Tuning a nanobody against a bacterial ArsR family regulator

The starting design was a nanobody of 119 residues, modelled against a mostly helical patch on a bacterial transcriptional regulator of the ArsR family. All structures and binding changes described here came from computer predictions rather than from laboratory measurements. Residues are numbered sequentially along each chain, not by an antibody scheme.

Target sequence: MRPLTDEQLINPILNCNSKIDILRVLVRAEEPLTGRRIALLGGISGRSCQLSLQALTEAGILIRKVVGRAHTYTLNRDHRLVREVVIPLFQTEDALVS

Starting nanobody: QVKLQESGGGLVQPGESLTLSCAVSVRDGSIEIMGWYRQAPGKQREMVASINSQGNTDYLDSVKGRFTVSRDNTKNTVKLQMNSLKPEDTAIYYCNAVILRGFRLYDYWGQGTQVTVSS

Backbone model:
């Protein structure tokens, strides 16, 4: 797999259903969520969810924090893609189906 | 105007069974997760069992094989079948619902029902 460039910023965050489902859940969430909670809310297998959470965190889209024995995840709202692409994308989706 | 009403708690002997039930009344929104948490004195509240609208489940490791969570999406009811109960299962059990309303996910909680397993 070739290295990603600035022109391919969307591919690493939206290139599979598990990533899309994770982001949809986190846009809707009021509080940090554990990976297990995200998987259940998104209907995602535990393994796929874990792999996608790792990838999204490494890409800087999510923030992982350790709370006791668990990792929690939030959207990195300081990241321009999160503010200007991810959040509006899913808010628009929700508005269209309401 | 979300209301969670629990039932089915009580005092039992080790090895016995109980069924907890929780009815969720919601006027607007969809119930994404229903489930059960518990809290014993001096301990943190912990997830026991959760189930999403598609029937996928998640369980606390120490209850797997003994407890079964199920939901009825028509009646918006979640049940917890608790078999082979042990003294360490003694706790207040809280019904939980995660509801998508507007464009946000909200957690709602019941008031709790006591389960006591005595020797």

The nanobody used all three complementarity-determining regions (CDRs) and part of its framework. Ile33 in CDR1 lay against the target's Leu40 and Leu41, while Asn52 in CDR2 rested on Leu40 and hydrogen-bonded to its backbone. The target's Arg36 made a salt bridge with the binder's Asp58 and a hydrogen bond with the backbone of Tyr59. Its neighbor Arg37 was held by hydrogen bonds from the binder's Tyr37 and Asn96 and a salt bridge with Asp107.

Further along CDR3, Leu100 and Leu105 leaned on the target's Arg28, with Leu105 also joining it backbone to backbone and touching Leu41. The binder's Arg104 paired with the target's Glu30, and Phe103 reached a helix bearing the target's Asp94, Ala95 and Ser98.

Round 1 tried Y59F/Y106K, in CDR2 and CDR3, and predicted binding was essentially unchanged. The binder's residue 59 bonded to the target's Arg36 through its backbone, which phenylalanine did just as tyrosine had. Lys106, like Tyr106, only grazed the target's Glu30, so the new positive charge found no salt bridge. The starting design was kept.

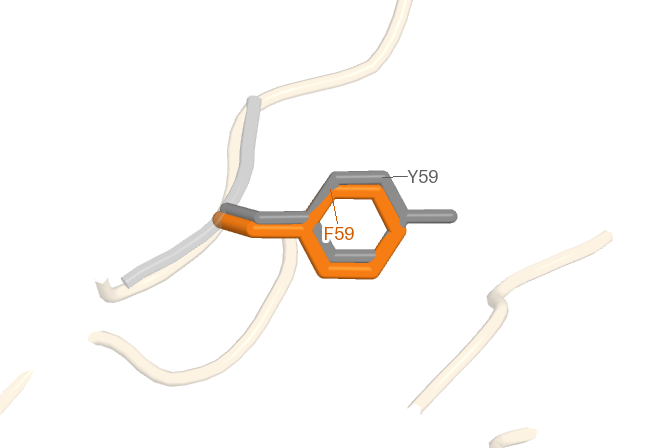
Y59F in close-up, with the old side chain gray and the new one orange; target residues, blue in these views, are too distant to be drawn here. Here and below, any dashes link polar atoms that lie close in one sampled model; a bond that most other predictions lack is treated as absent in the text.

In round 2, the CDR1 substitution E32I gave a large predicted loss. Both glutamate and isoleucine merely brushed the target's Leu41, so the greasier side chain earned no extra packing. Elsewhere, the binder's Tyr37 lost its hydrogen bond to the target's Arg37. A branched, nonpolar residue may have disturbed the way the loop sat, though that is an inference.

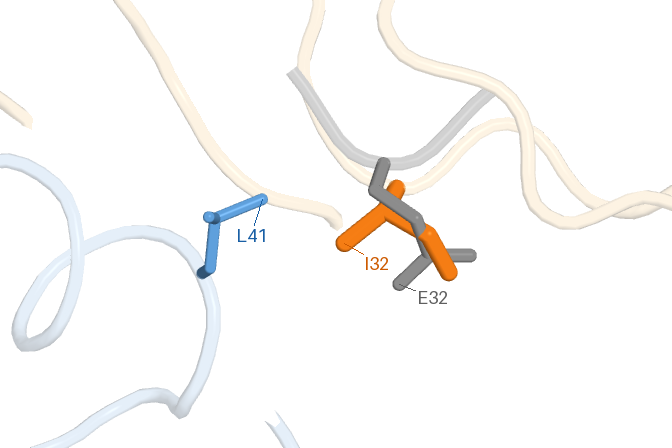
E32I beside the target's Leu41.

Round 3 tested E32Q at the same position and left predicted affinity about where it was. Glutamine kept the same faint contact with the target's Leu41. It has nearly the shape of glutamate without the charge, suggesting that a flexible polar side chain mattered here more than a negative one. Neither substitution at position 32 was carried forward.

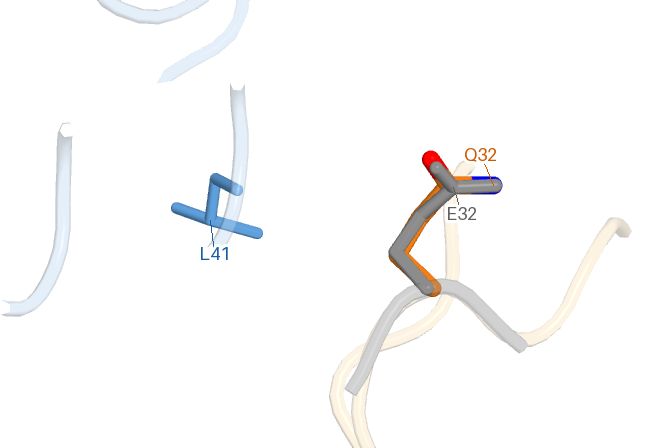
E32Q beside the target's Leu41.

Round 4 brought R104S/Y106D into CDR3, and predicted binding was much weaker. Ser104 still touched the target's Glu30, but offered a hydrogen bond where arginine had made a salt bridge. Asp106 placed a negative charge near that same glutamate. Removing an attraction while adding a repulsion plausibly explains the result, although the blame cannot be divided between the two substitutions.

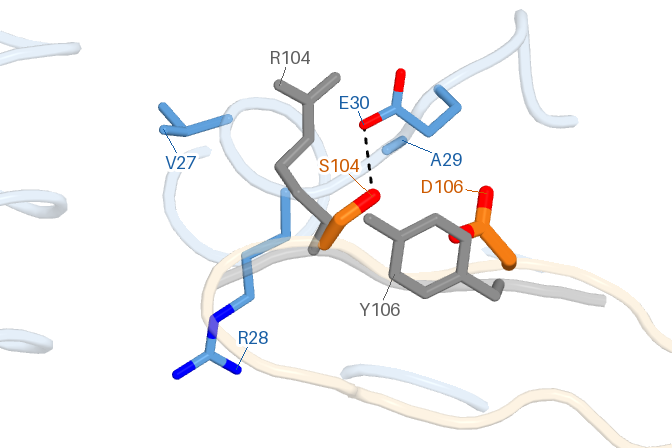
R104S/Y106D with the target's Val27, Arg28, Ala29 and Glu30.

L100Q/F103N, in round 5, was predicted to diminish binding sharply. Both substitutions traded hydrophobic CDR3 side chains for amides. Gln100 retained little of leucine's contact with the target's Arg28, and Asn103 only skimmed Arg28 and Asp94, where phenylalanine had rested on the Asp94 helix. The binder's Arg104 gained a hydrogen bond to the backbone of the target's Val27, apparently too little to make up for the lost packing.

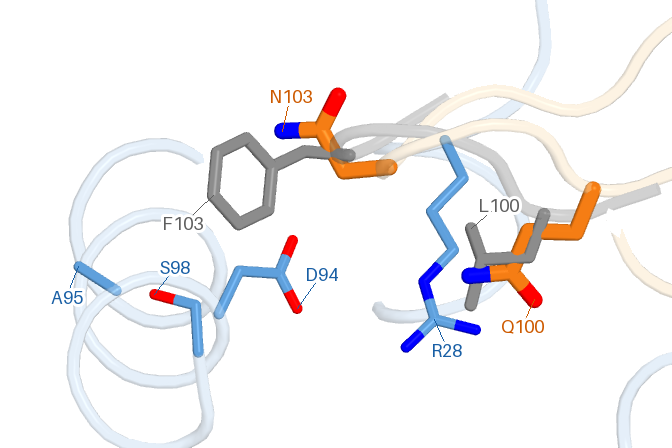
L100Q/F103N with the target's Arg28, Asp94, Ala95 and Ser98.

Round 6 made the CDR2 substitution S50I, and predicted affinity was higher. Serine had hardly reached the target's Arg37 and Leu40, whereas isoleucine lay against both, and against Arg36 too. The carbon stem of an arginine can be a good partner for a nonpolar side chain. The binder's Met47 and Asp58 also settled against Arg36, and Asp61 formed a salt bridge with it. Although Leu100 loosened from the target's Arg28 and Phe103 left Ala95, the S50I variant became the best design so far.

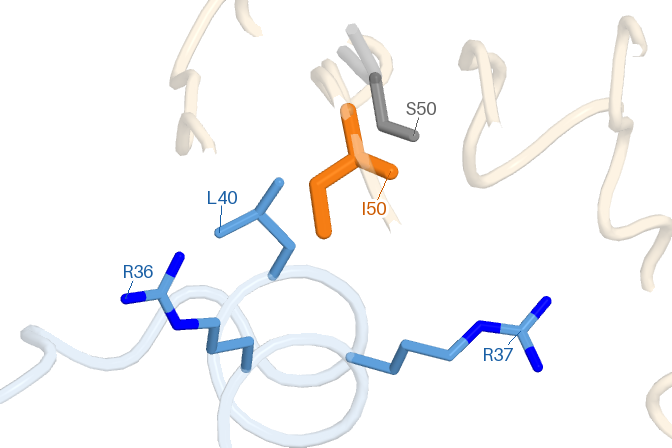
S50I with the target's Arg36, Arg37 and Leu40.

With L100F in round 7, predicted binding was weaker than for the S50I design. The ring restored close contact with the target's Arg28, and the binder's Arg104 gained a hydrogen bond to the backbone of the target's Ala29. However, Phe103 came away from the target's Val97, which it touched in the S50I design. Extra contact at one point in the loop may have come at the expense of its fit at another.

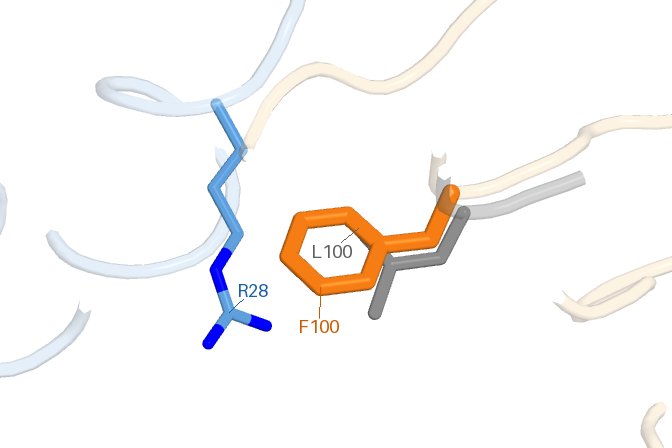
L100F beside the target's Arg28.

Round 8 tried L105G in CDR3, which came out as a large predicted loss. Leucine had lain against the target's Arg28, Ala29 and Leu41 while making its backbone hydrogen bond to Arg28. The glycine variant could not be placed reliably on the target, so its contacts are unknown. Glycine can still make backbone bonds, but it removes the hydrophobic side chain and loosens the loop, both likely costs here.

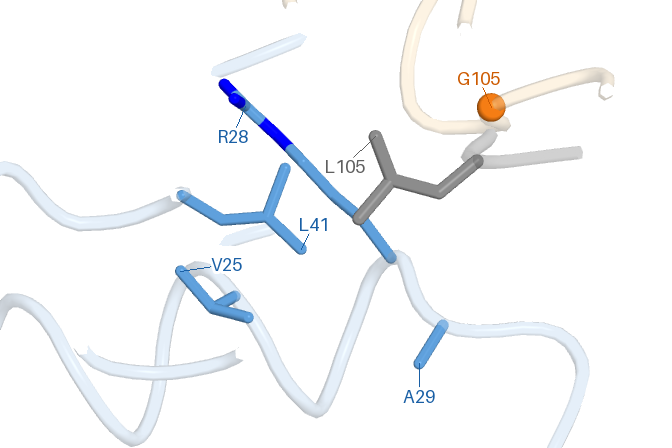
L105G with the target's Val25, Arg28, Ala29 and Leu41.

For I50L/D107S, in round 9, predicted affinity was lower. Leu50 kept contact with the target's Arg37 and Leu40 but not Arg36, which also lost its contacts with the binder's Met47 and Asp61. In CDR3, Ser107 had no lasting partner in place of the salt bridge to Arg37. Leu100 returned to the target's Arg28, but the hold on Arg36 and Arg37 had thinned, and either substitution could have been responsible for the decline.

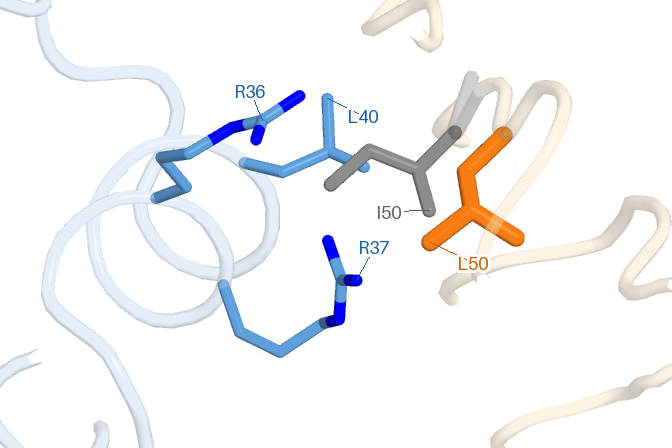
I50L with the target's Arg36, Arg37 and Leu40.

Round 10 combined N52Y/F103H, and predicted binding was far weaker. The binder's Asn52 had been bonded to the backbone of the target's Leu40, and Phe103 had covered the target's Asp94, Val97 and Ser98. Tyrosine is much bulkier than asparagine, and histidine more polar than phenylalanine, so both sites may have suffered. No trustworthy arrangement of the complex emerged to show what happened.

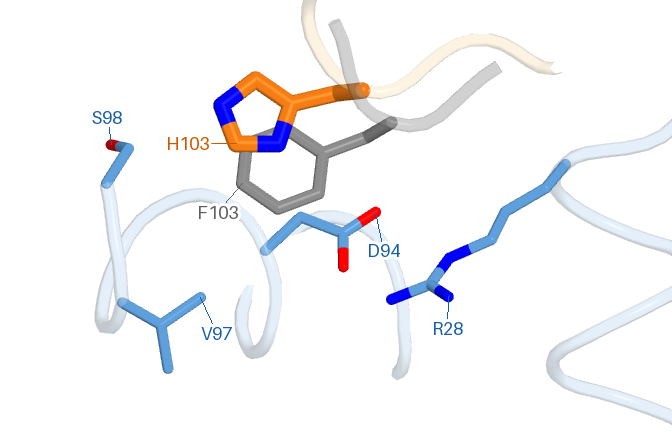
F103H, with the variant laid onto the earlier design's pose, near the target's Arg28, Asp94, Val97 and Ser98.

L100V, in round 11, was predicted to diminish binding greatly. Valine, like leucine, made only glancing contact with the target's Arg28, and the binder's Phe103 again lost the target's Val97. These contacts do not explain so large an effect. Since both a larger and a smaller hydrophobic residue fared worse, Leu100 may have helped to shape CDR3.

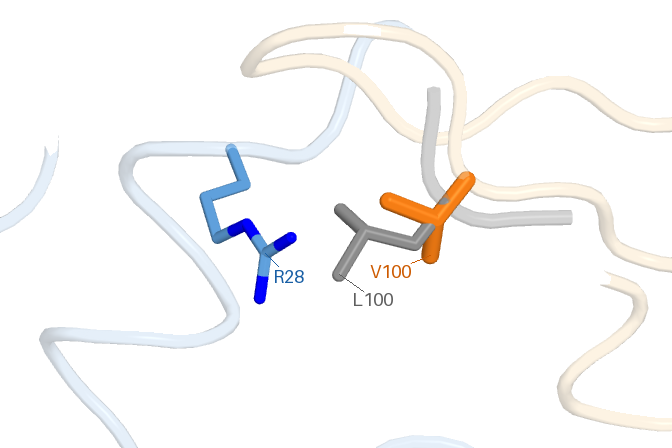
L100V beside the target's Arg28.

Round 12 enlarged two CDR3 residues with V98L/F103W, and the result was a predicted loss. Leu98 pressed more closely on the target's Arg37 and Leu41, while Trp103 moved to Gln91, leaving the target's Asp94, Val97 and Ser98. The binder's Leu105 gained a backbone hydrogen bond with Glu30 but lost Leu41, and Tyr37 lost its bond to Arg37. The added bulk seems to have displaced useful contacts.

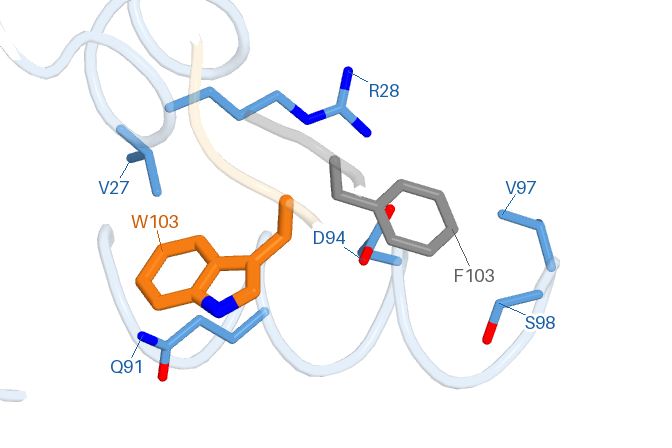
F103W with the target's Val27, Arg28, Gln91, Asp94, Val97 and Ser98.

In round 13 came N52H alone, and predicted affinity was much lower. As with tyrosine at this position, the placement of the binder was too uncertain to interpret. A rigid ring may be unable to reproduce the small amide's close approach to the backbone of the target's Leu40. This round showed that a change at position 52 could be very costly even with Phe103 intact.

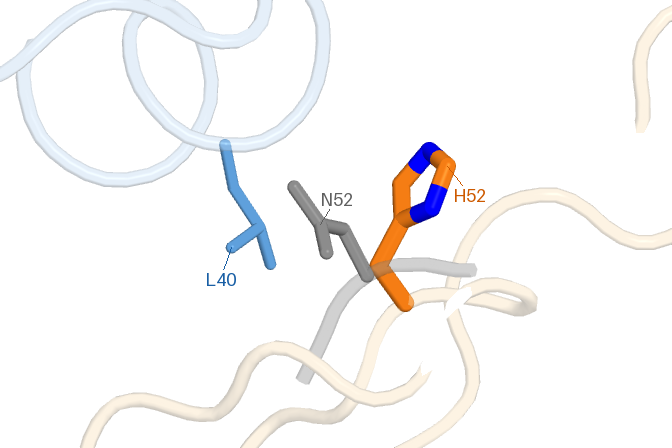
N52H beside the target's Leu40.

Round 14 tried I50G, which was predicted to boost binding. Glycine gave up isoleucine's packing and kept only a slight touch on the target's Leu40, but its neighbors rearranged. The binder's Met47 made a backbone hydrogen bond to the target's Arg36, Asp58 lay against Leu40, and Val98 met Leu41. Meanwhile, Tyr59 and Asp61 lost their bonds to Arg36, and Asn96 its bond to Arg37.

Both isoleucine and glycine thus ranked above serine, so size alone was no guide. Perhaps isoleucine filled the space, whereas glycine let the surrounding residues close in. The Gly50 variant became the best design so far.

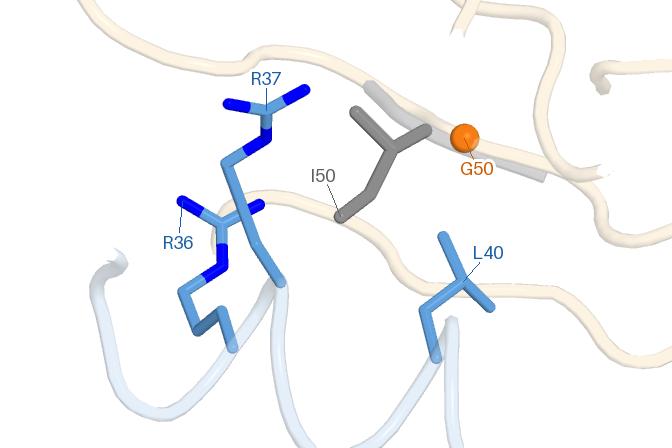
I50G with the target's Arg36, Arg37 and Leu40.

After N52R in round 15, predicted binding was weaker than for the Gly50 design. Arginine hydrogen-bonded to the backbone of the target's Leu40 and Leu41 and lay along Leu40 and Gly43, while the binder's Met47 gained contact with Arg37. The richer contacts do not explain the decline. Immobilizing a long, charged side chain near an arginine-rich surface may have carried a cost, and the compact, neutral Asn52 stayed.

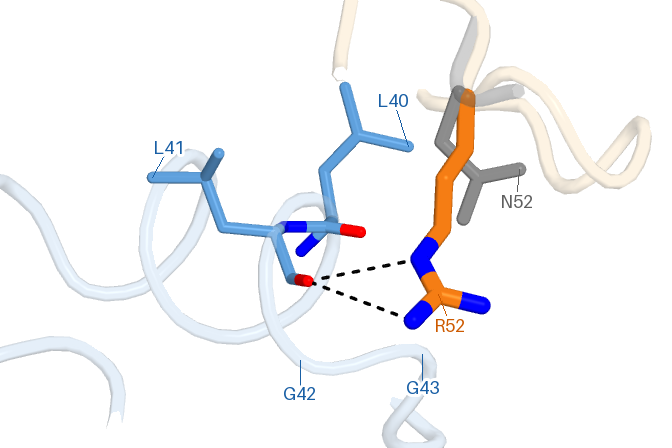
N52R with the target's Leu40, Leu41, Gly42 and Gly43.

Round 16, N56T in CDR2, made no appreciable difference to predicted binding. Asparagine had lightly touched the target's Leu40 and Gly43, and threonine brushed only Leu40. This looked like an edge position where either small polar residue would serve, and the substitution was not kept.

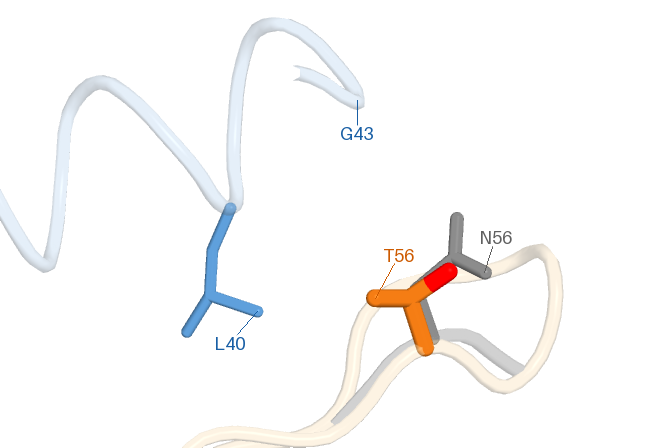
N56T near the target's Leu40 and Gly43.

Round 17 placed I33P in CDR1, and predicted affinity was lower. Proline still rested on the target's Leu40 and Leu41, and the binder's Met47 gained contact with Arg37. But Asp58 slipped off the target's Leu40, Phe103 off Ser98, and Tyr106 off Glu30, against which it had by now settled. Proline's constrained backbone may have tilted the binder, with effects well beyond CDR1.

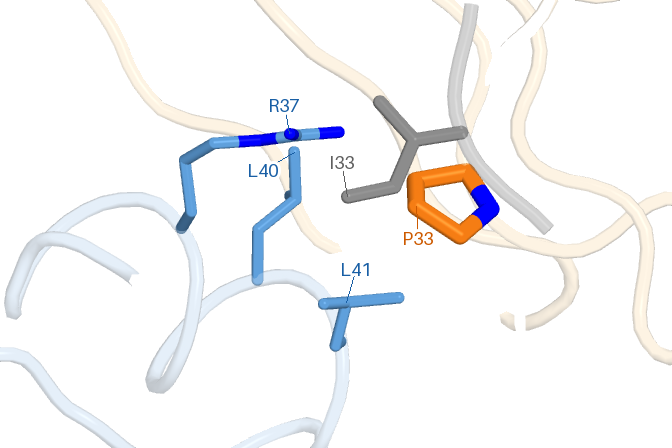
I33P with the target's Arg37, Leu40 and Leu41.

In round 18, R104Y/Y106H in CDR3 gave a predicted gain. Tyr104 gave up the salt bridge and instead lay against the target's Arg28 and Glu30, while His106 only grazed Glu30. The binder's Phe103 left the target's Ser98 and gained Val27, Arg28 and Phe90, a more hydrophobic setting for its ring, although Val98 lost the target's Leu41. The salt bridge was therefore dispensable in this setting. Better aromatic packing may explain the gain, but neither substitution was tested alone. Both were kept.

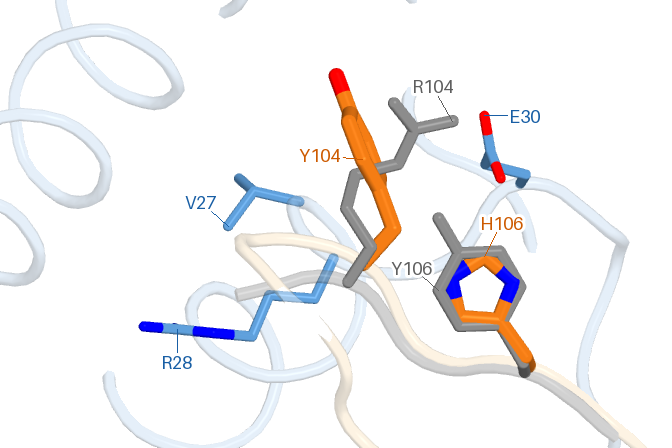
R104Y/Y106H with the target's Val27, Arg28 and Glu30.

That variant was the best overall. It differed from the start by S50G/R104Y/Y106H, its predicted binding was far stronger, and its interface was modelled with confidence.

Final nanobody: QVKLQESGGGLVQPGESLTLSCAVSVRDGSIEIMGWYRQAPGKQREMVAGINSQGNTDYLDSVKGRFTVSRDNTKNTVKLQMNSLKPEDTAIYYCNAVILRGFYLHDYWGQGTQVTVSS

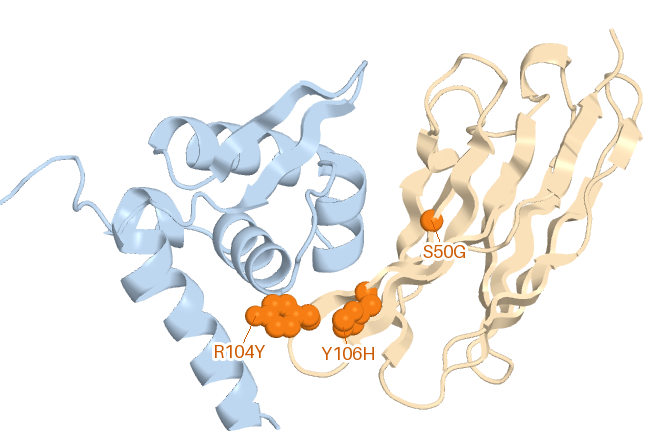
The whole final complex, with the target pale blue, the binder pale orange and the side chains that differ from the start as orange spheres.

Taken together, the predictions favored a binder that covered the target's Leu40 and Leu41 with hydrophobic side chains, Ile33 and Leu105, and reached the Leu40 backbone with the small amide of Asn52. The target's Arg36 and Arg37 were met by the acidic Asp58 and Asp107, supported by Tyr37 and Met47, with glycine the best of the residues tried at position 50. In CDR3, the favored arrangement had Leu105 bonded to the backbone of the target's Arg28, Phe103 among the target's Val27, Arg28, Phe90, Gln91 and Asp94, and Tyr104, accompanied by His106, across Arg28 and Glu30.

The predictions argued against rings or arginine at binder position 52, isoleucine at 32, proline at 33, glycine at 105, and replacing Leu100. On the less certain evidence of paired substitutions, they also disfavored polar or bulkier residues at 103, losing the acid at 107, and placing an acid at 106 beside the target's Glu30. Added contact at one residue was favored only when the rest of the interface could accommodate it.